Designing a nanobody against ribonuclease VapC

The target was ribonuclease VapC from Brevundimonas: MIVTDASALVAILLEEDEATVFAEVLADHNALLSPVGYWEACVRMRNIYGDEGVRRLDLLLQSSGVRMEPITASTTRLASEAERRFGKRTSARLNLGDCFAYALAHERSAPLLYKGDDFSETDVVSAL

The starting nanobody, numbered sequentially rather than by an antibody scheme, was: EVQLVESGGGLVQPGGSLRLSCAASGFTKPVSAMAWFRQAPGKEREGVSGIHSRVGIIYYADSVKGRFTISSDNAKNTVYLQMNSLRPEDTAVYYCARASLVLPDYLSEKWASYWGKGTLVTVSS

Backbone model:
């Protein structure tokens, strides 16, 4: 089981250099997604391709079997601590969605699928 | 071991029909999206049809719409391509692949993996 960040989903849909590797990881694993990550991916895709971008995101999530996990009070406390340790006031510069992706990965002791170095200054394990 | 095995190719006269099968095994996660590609002599490999059985997404290349039908048997992890009204231009080696992405208007071998060895279809008088 893995957790996926919005950055990996967007990379697939924009056909960035990493897209094929990310798509294969999602095809081979059961994946979780934070609702905040879904929201971010929707915003990003709608800004670029309009509602068609969001439709493609939803199809990707369905075809890969990505499950959106509800945010709990526990998840929220973990995301708040992630913001303190790694937020935008720090060198790691995690945004809101990143903190919730980190919190879900930490809560589930699961590796995180993400683009580039977004989480390289954290203790999260990469799904790659 | 991950395997895709095509079968059902052969020689057929123009206007005839063939049914191709692609059986999948050895995947760690149930395969829910499969695609057919073909390569005619001297041409680039092209997408023919793809199916994502969980979501119900189906793709057909314009050149085969109305003549070919893709379907799946999820219990057997098998995908079928029913090819009707065959033309000499359909002569090719047909390959099956796992598809990490299939959309109703887009199929690329960029998203294809675990290719089968191919099955030859020859349409000739």
């Amino acid at each position: 089981m893995i957790v996926t960040d919005a950055s990996a989903l967007v990379a697939i849909l924009l056909e960035e250099d990493e897209a094929t590797v990310f798509a294969e990881v999602l095809a081979d694993h059961n994946a979780l997604l934070s609702p905040v990550g879904y929201w971010e991916a929707c915003v990003r895709m709608r800004n670029i391709y309009g509602d068609e971008g969001v439709r493609r995101l939803d199809l990707l999530l369905q075809s890969s079997g990505v499950r959106m996990e509800p945010i709990t009070a526990s998840t929220t406390r973990l995301a708040s601590e992630a913001e303190r340790r790694f937020g935008k006031r720090t060198s790691a510069r995690l945004n809101l969605g990143d903190c919730f992706a980190y919190a879900l990965a930490h809560e589930r002791s699961a590796p995180l699928l993400y683009k580039g170095d977004d989480f390289s200054e954290t203790d999260v394990v990469s799904a790659l | 071991e991950v395997q895709l095995v095509e079968s059902g190719g052969g020689l057929v006269q123009p206007g005839g029909s063939l049914r191709l099968s692609c059986a999948a095994s050895g995947f760690t996660k149930p395969v829910s999206a499969m695609a057919w590609f073909r390569q005619a002599p001297g041409k680039e490999r092209e997408g023919v049809s793809g199916i994502h059985s969980r979501v119900g997404i189906i793709y057909y290349a314009d050149s085969v719409k109305g003549r070919f039908t893709i379907s799946s048997d999820n219990a057997k992890n098998t995908v079928y391509l029913q090819m009707n009204s065959l033309r000499p231009e359909d002569t090719a080696v047909y390959y099956c692949a796992r598809a990490s992405l299939v959309l109703p208007d887009y199929l690329s071998e960029k998203w294809a993996s675990y290719w089968g060895k191919g099955t030859l279809v020859t349409v000739s008088s």

Every structure and every shift in binding described here came from computational prediction, not from measurement.

The first design combined p.Arg54Tyr and p.Trp111Glu. In CDR2, Arg54 had only grazed target Gln62, Ser64 and Gly65, while Trp111 in CDR3 had rested against target Ile12, Glu15, Ala19, Thr20 and Ala23. The predicted effect was strongly negative, and no reliable pose emerged. Placing a carboxylate on a largely nonpolar patch beside a target glutamate was plausibly costly, though Tyr54 may have contributed.

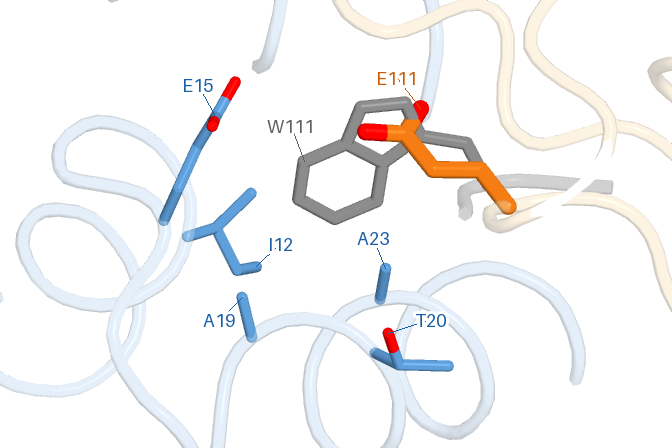
The p.Trp111Glu change with target Ile12, Glu15, Ala19, Thr20 and Ala23; close-ups show the old side chain gray, the new one orange and target residues blue. Dashes in these pictures mark polar contacts in a single prediction; the text follows the consensus of the predictions, so the two can differ.

The second design carried p.Thr28Lys, p.Trp111Leu and p.Ser113Gly. Thr28 in CDR1 had brushed target Asp28, Trp111 had covered the patch around Ile12, and Ser113 had hydrogen-bonded to target Glu24. This design was predicted to bind much more tightly and became the incumbent. Leu111 still packed against target Ile12, Glu15 and Ala19, Gly113 bonded to Glu24 through its backbone, and Lys28 made only light contact. Binder Lys110 gained bonds to the backbone of target Glu15 and Glu16, so the smaller side chains may have let CDR3 settle.

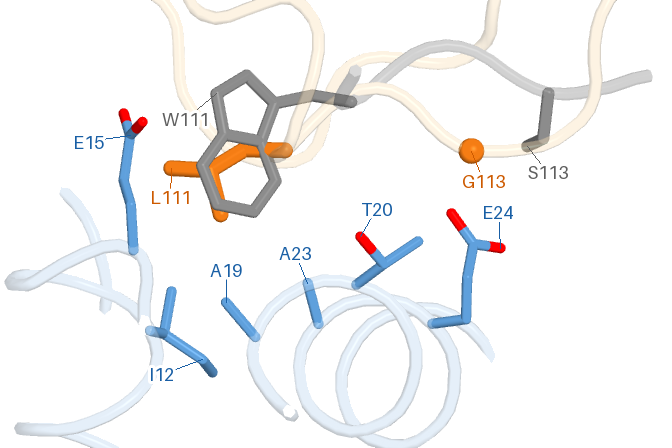
The p.Trp111Leu and p.Ser113Gly changes near target Ile12, Glu15, Ala19, Thr20, Ala23 and Glu24.

Next came p.Lys110Arg, p.Leu111Lys and p.Gly113Arg, replacing the CDR3 residues that held target Glu15 and Glu16, the Ile12 patch and Glu24, respectively. Predicted binding was far weaker. Arg110 made no lasting contact, Lys111 only skimmed target Thr20 and Glu24, and Arg113 leaned on Glu24. Even on this acidic surface, added positive charge apparently could not replace backbone bonds and nonpolar packing.

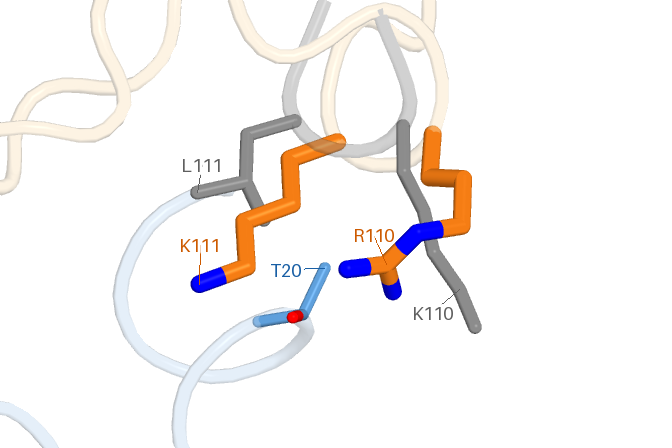
The p.Leu111Lys and p.Lys110Arg changes near target Thr20, with the old binder laid onto the new pose.

The fourth design tried p.Ile57Trp, p.Arg98Tyr and p.Ser108Arg. Ile57 in CDR2 had touched target Leu59; in CDR3, Arg98 had formed salt bridges with target Glu24 and Asp28, and Ser108 had hydrogen-bonded to Glu15. The predicted effect was sharply negative. Trp57 reached target Leu59 and Gln62, and Arg108 paired with Glu15, but Tyr98 merely lay against Ala27. Losing the charge at binder position 98 was one likely cost.

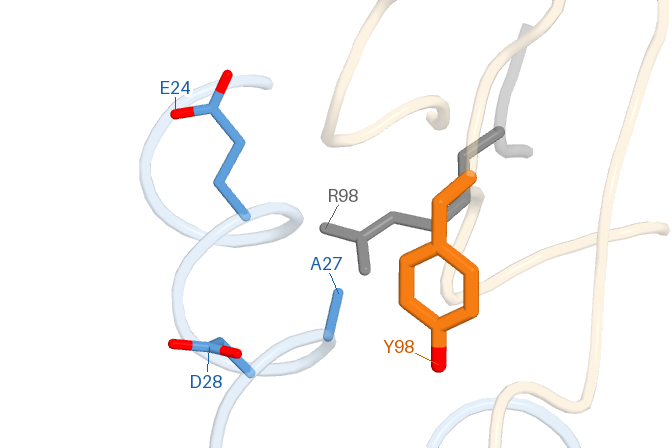
The p.Arg98Tyr change among target Glu24, Ala27 and Asp28.

In the fifth design, the changes were p.His52Asp and p.Val55Ser in CDR2 and p.Ser100Val in CDR3. His52 and the backbone of Ser100 had both bonded to target Ser63, and Val55 had sat against Gln62. It was predicted to bind more tightly and took over as the incumbent. Asp52 hydrogen-bonded to Ser63, Val100 packed on target Ala23, and although Ser55 made little contact, binder Arg54 now engaged Gln62. A short hydrogen-bond acceptor beside a serine and a nonpolar group beside an alanine both made chemical sense, but neither was tested alone.

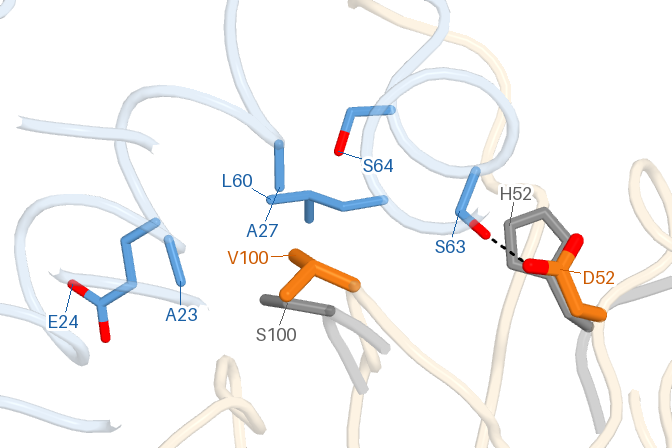
The p.Ser100Val and p.His52Asp changes with target Ala23, Glu24, Ala27, Leu60, Ser63 and Ser64.

The sixth design brought together p.Lys28Thr, p.Pro30Glu and p.Ser55Val. Neither Lys28 nor Pro30 had a persistent contact, and Ser55 had grazed target Leu59 and Gln62. The predicted effect was negative. Thr28 bonded to the backbone of target Asp28, Glu30 found no partner, and Val55 returned to Gln62, while binder Arg54 lost its packing on Gln62 and Ser63. That loss may have mattered, as may making CDR1 more negative near an acidic surface.

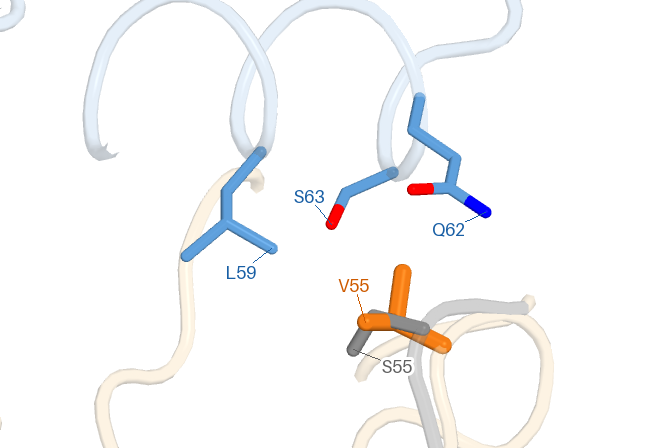
The p.Ser55Val change beside target Leu59, Gln62 and Ser63.

The seventh design made p.Asp52Glu, p.Leu101Tyr and p.Tyr114Leu. Asp52 had bonded to target Ser63; in CDR3, Leu101 had packed against target Leu59 and Leu60, and Tyr114 had bonded to Asp28. The model predicted weaker binding. Glu52 touched Ser63 without bonding, Tyr101 lay against target Leu13 and Leu60, and Leu114 had no stable contact. The lost hydrogen bonds probably outweighed anything the larger ring added.

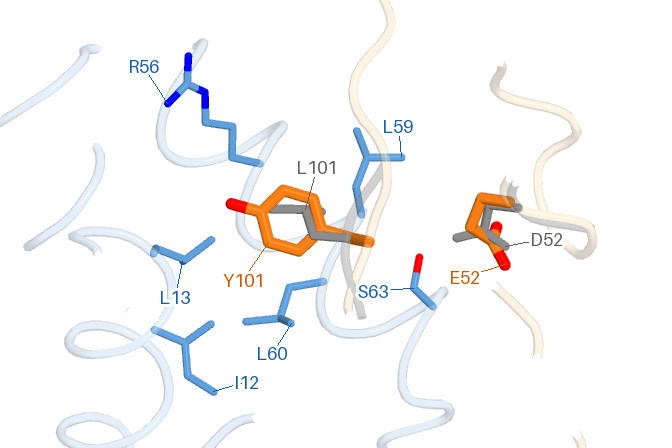
The p.Leu101Tyr and p.Asp52Glu changes with target Ile12, Leu13, Arg56, Leu59, Leu60 and Ser63.

Then came p.Tyr106Glu, p.Ser108Arg and p.Tyr114Lys, all in CDR3. Tyr106 and Ser108 had each hydrogen-bonded to target Glu15, and Tyr114 to Asp28. Here the predicted effect was negative. Glu106 formed a salt bridge with target Arg56 and Arg108 with Glu15, while Lys114 only brushed Glu24. Exposed salt bridges compete with water, and these perhaps returned less than the tyrosines had supplied.

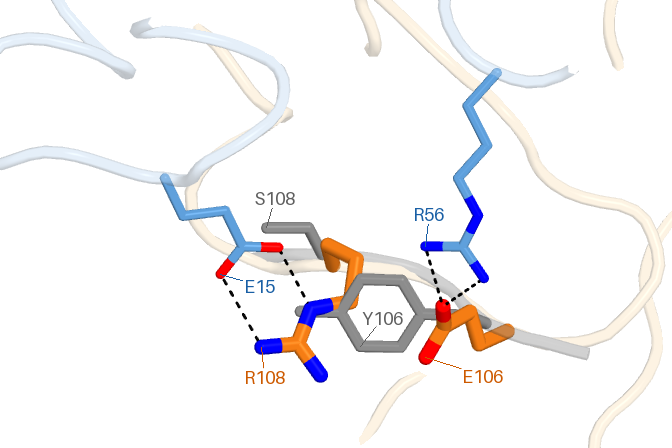
The p.Tyr106Glu and p.Ser108Arg changes with target Glu15 and Arg56.

The ninth design comprised p.Asp52Glu, p.Arg54Tyr and p.Tyr106Phe. Asp52 had bonded to target Ser63, Arg54 had packed and bonded along Gln62 and Ser63, and Tyr106 had bonded to Glu15. It was predicted to bind much more weakly. Glu52 and Tyr54 were left with glancing contacts, and Phe106, lacking a hydroxyl, could only pack against Glu15. The loosened hold of CDR2 seemed a likely cause.

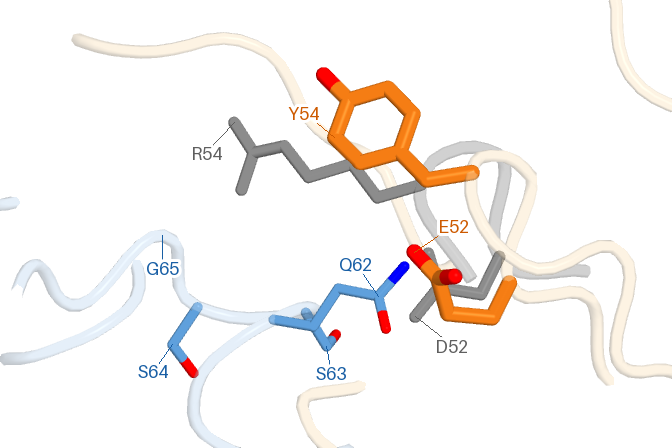
The p.Arg54Tyr and p.Asp52Glu changes along target Gln62, Ser63, Ser64 and Gly65.

The tenth design introduced p.Lys29Arg, p.Arg54Tyr and p.Arg98Pro. Lys29 in CDR1 had bonded to the backbone of target Leu26, His29 and Ser64, Arg54 had held Gln62 and Ser63, and Arg98 had engaged Ala27 and Asp28. Predicted binding fell steeply, leaving no trustworthy pose to inspect. A lysine's compact tip may fit among backbone carbonyls better than arginine's broad one, but with all three loops altered, no single cause could be identified.

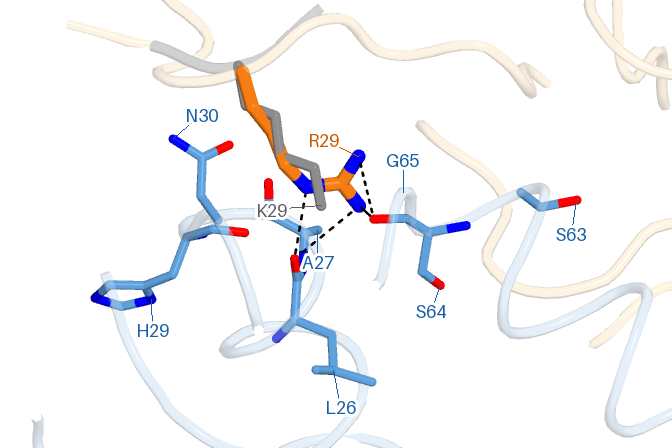
The p.Lys29Arg change with target Leu26, Ala27, His29, Asn30, Ser63, Ser64 and Gly65.

The eleventh design held p.Ser32Leu, p.Val100Lys and p.Lys110Tyr. Ser32 in CDR1 had bonded to the backbone of target Ser63, Val100 had packed on Ala23, and Lys110 had bonded to Glu15, Glu16 and Thr20. The predicted effect was heavily negative, and the binder could not be placed with confidence. Leucine lacks serine's hydroxyl, and Lys100 would have brought charge to a nonpolar spot; either could have hurt, as could losing Lys110.

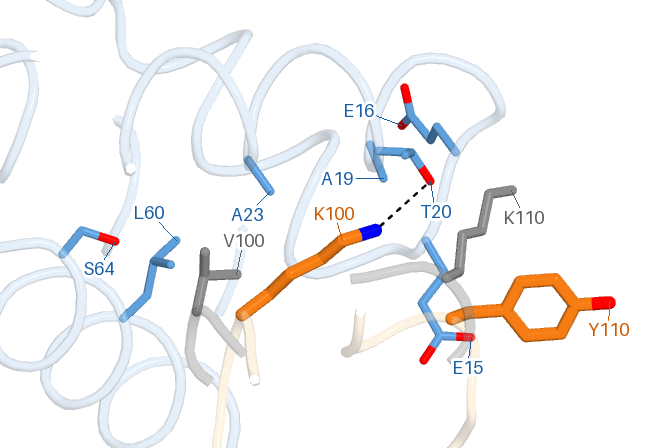
The p.Val100Lys and p.Lys110Tyr changes with target Glu15, Glu16, Ala19, Thr20, Ala23, Leu60 and Ser64.

With p.Asp52Val, p.Arg98Tyr and p.Ser108Ala, the twelfth design replaced residues that had bonded to target Ser63, to Ala27 and Asp28, and to Glu15, respectively. Much weaker binding was predicted. Val52 and Tyr98 kept only packing, Ala108 hardly reached Glu15, and binder Arg54 lost bonds to Gln62 and Ser63. These sites seemed to need polar partners, beyond simple contact.

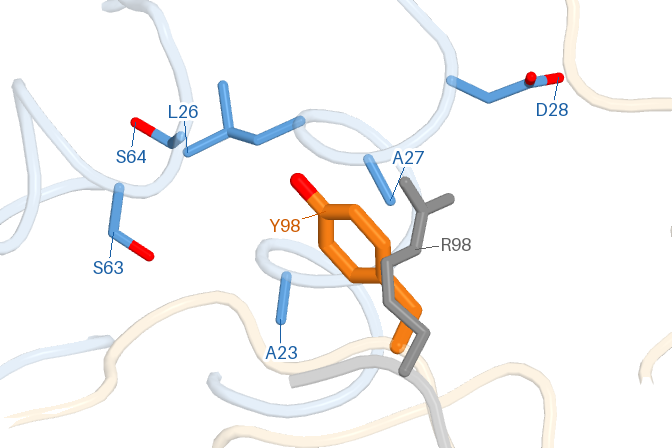
The p.Arg98Tyr change with target Ala23, Leu26, Ala27, Asp28, Ser63 and Ser64.

The thirteenth design paired p.Asp105Ser with p.Leu111Tyr in CDR3. Asp105 had no regular partner, and Leu111 had packed against target Ile12, Glu15 and Ala19. The predicted effect was positive, making this the incumbent. Ser105 stayed free, and Tyr111 lightly touched target Ile12, Leu13, Glu15, Ala23 and Arg56. Binder Phe27 and Lys28 gained contact with target Asp28, while Lys110 and Tyr114 lost hydrogen bonds. The contacts did not clearly explain the gain, though shedding a negative charge may have helped.

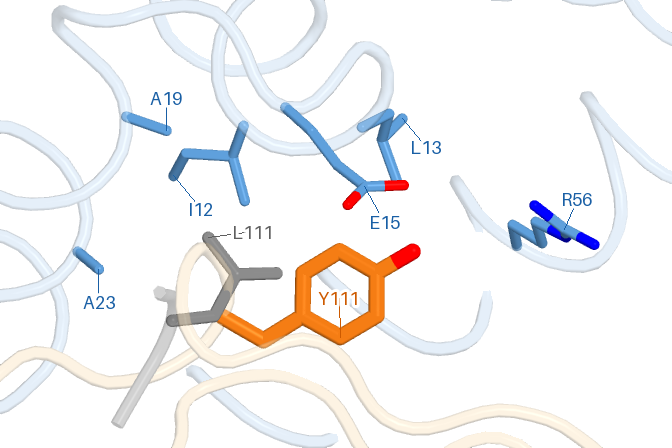
The p.Leu111Tyr change among target Ile12, Leu13, Glu15, Ala19, Ala23 and Arg56.

The fourteenth design tested p.Lys28Glu and p.Lys110Thr. Lys28 had lain against target Asp28 and bonded to it through its backbone, and Lys110 had packed on Glu15 and Ala19. This pair was predicted to weaken binding greatly. Glu28 bonded to the backbone of target Asn30 and Thr110 to Glu15, but binder Phe27 and Lys29 lost their hold on Asp28. Removing positive charge beside target carboxylates, and adding a negative one, was probably unfavorable.

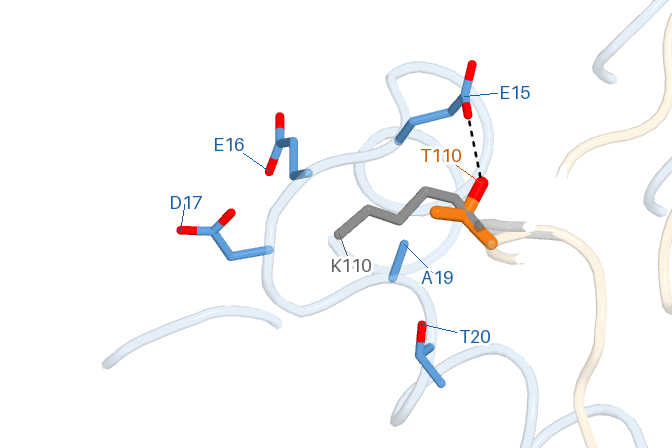
The p.Lys110Thr change near target Glu15, Glu16, Asp17, Ala19 and Thr20.

The fifteenth design made p.Gly26Asp and p.Ser32Arg in CDR1. Gly26 had skimmed target Asp28, and Ser32 had bonded to the backbone of Ser63. The predicted effect was strongly negative. The pose shifted, Asp26 had no steady partner, Arg32 only grazed target Ala27 and His29, and binder Phe27 and Lys28 left Asp28. Arginine may have been too bulky for the serine's place, and Asp26 may have been repelled by target Asp28.

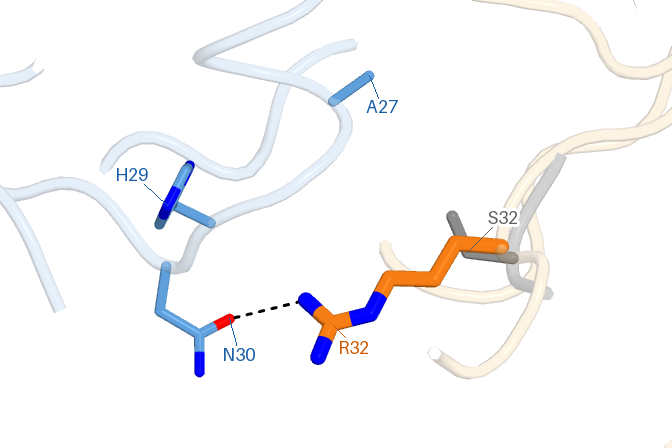
The p.Ser32Arg change near target Ala27, His29 and Asn30, with the old binder laid onto the new pose.

The best overall was the thirteenth design, which had a confidently modelled interface and was predicted to bind far more tightly than the start. It carried p.Thr28Lys, p.His52Asp, p.Val55Ser, p.Ser100Val, p.Asp105Ser, p.Trp111Tyr and p.Ser113Gly.

Its sequence was: EVQLVESGGGLVQPGGSLRLSCAASGFKKPVSAMAWFRQAPGKEREGVSGIDSRSGIIYYADSVKGRFTISSDNAKNTVYLQMNSLRPEDTAVYYCARAVLVLPSYLSEKYAGYWGKGTLVTVSS

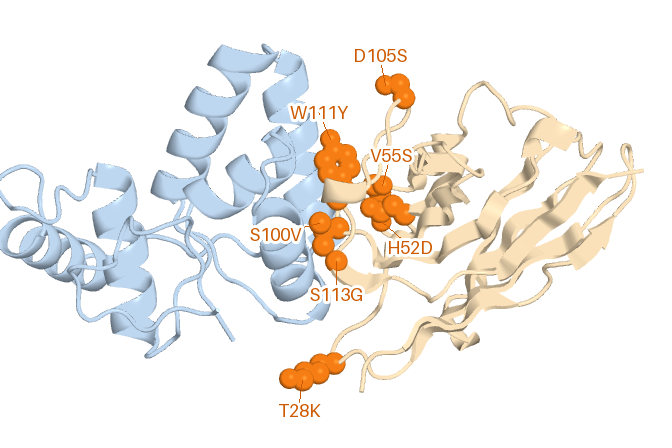
The whole final complex, with the target pale blue, the binder pale orange and side chains that differ from the start as orange spheres.

Because changes always came in groups, preferences at single positions remained inferences. The predictions favored a nonpolar center, with binder Val100 against target Ala23, Leu26, Ala27 and Leu60, and binder Ile57 and Leu101 against Leu59. Around target Leu26 to His29, they favored positive side chains: binder Lys28, Lys29 and Arg98, with Tyr114 alongside. Target Gln62 and Ser63 were best served by hydrogen bonds from binder Ser32, Asp52 and Arg54. Target Glu15 suited the hydroxyls of binder Tyr106 and Ser108, with Lys110 nearby and an uncharged leucine or tyrosine at 111.

On the binder, the predictions argued against charge at 100 or 111, bulk at 32, tyrosine at 54, new acidic residues in CDR1, and replacing Arg98 or Lys110. Above all, they favored keeping the existing hydrogen bonds and packing over trading them for new salt bridges.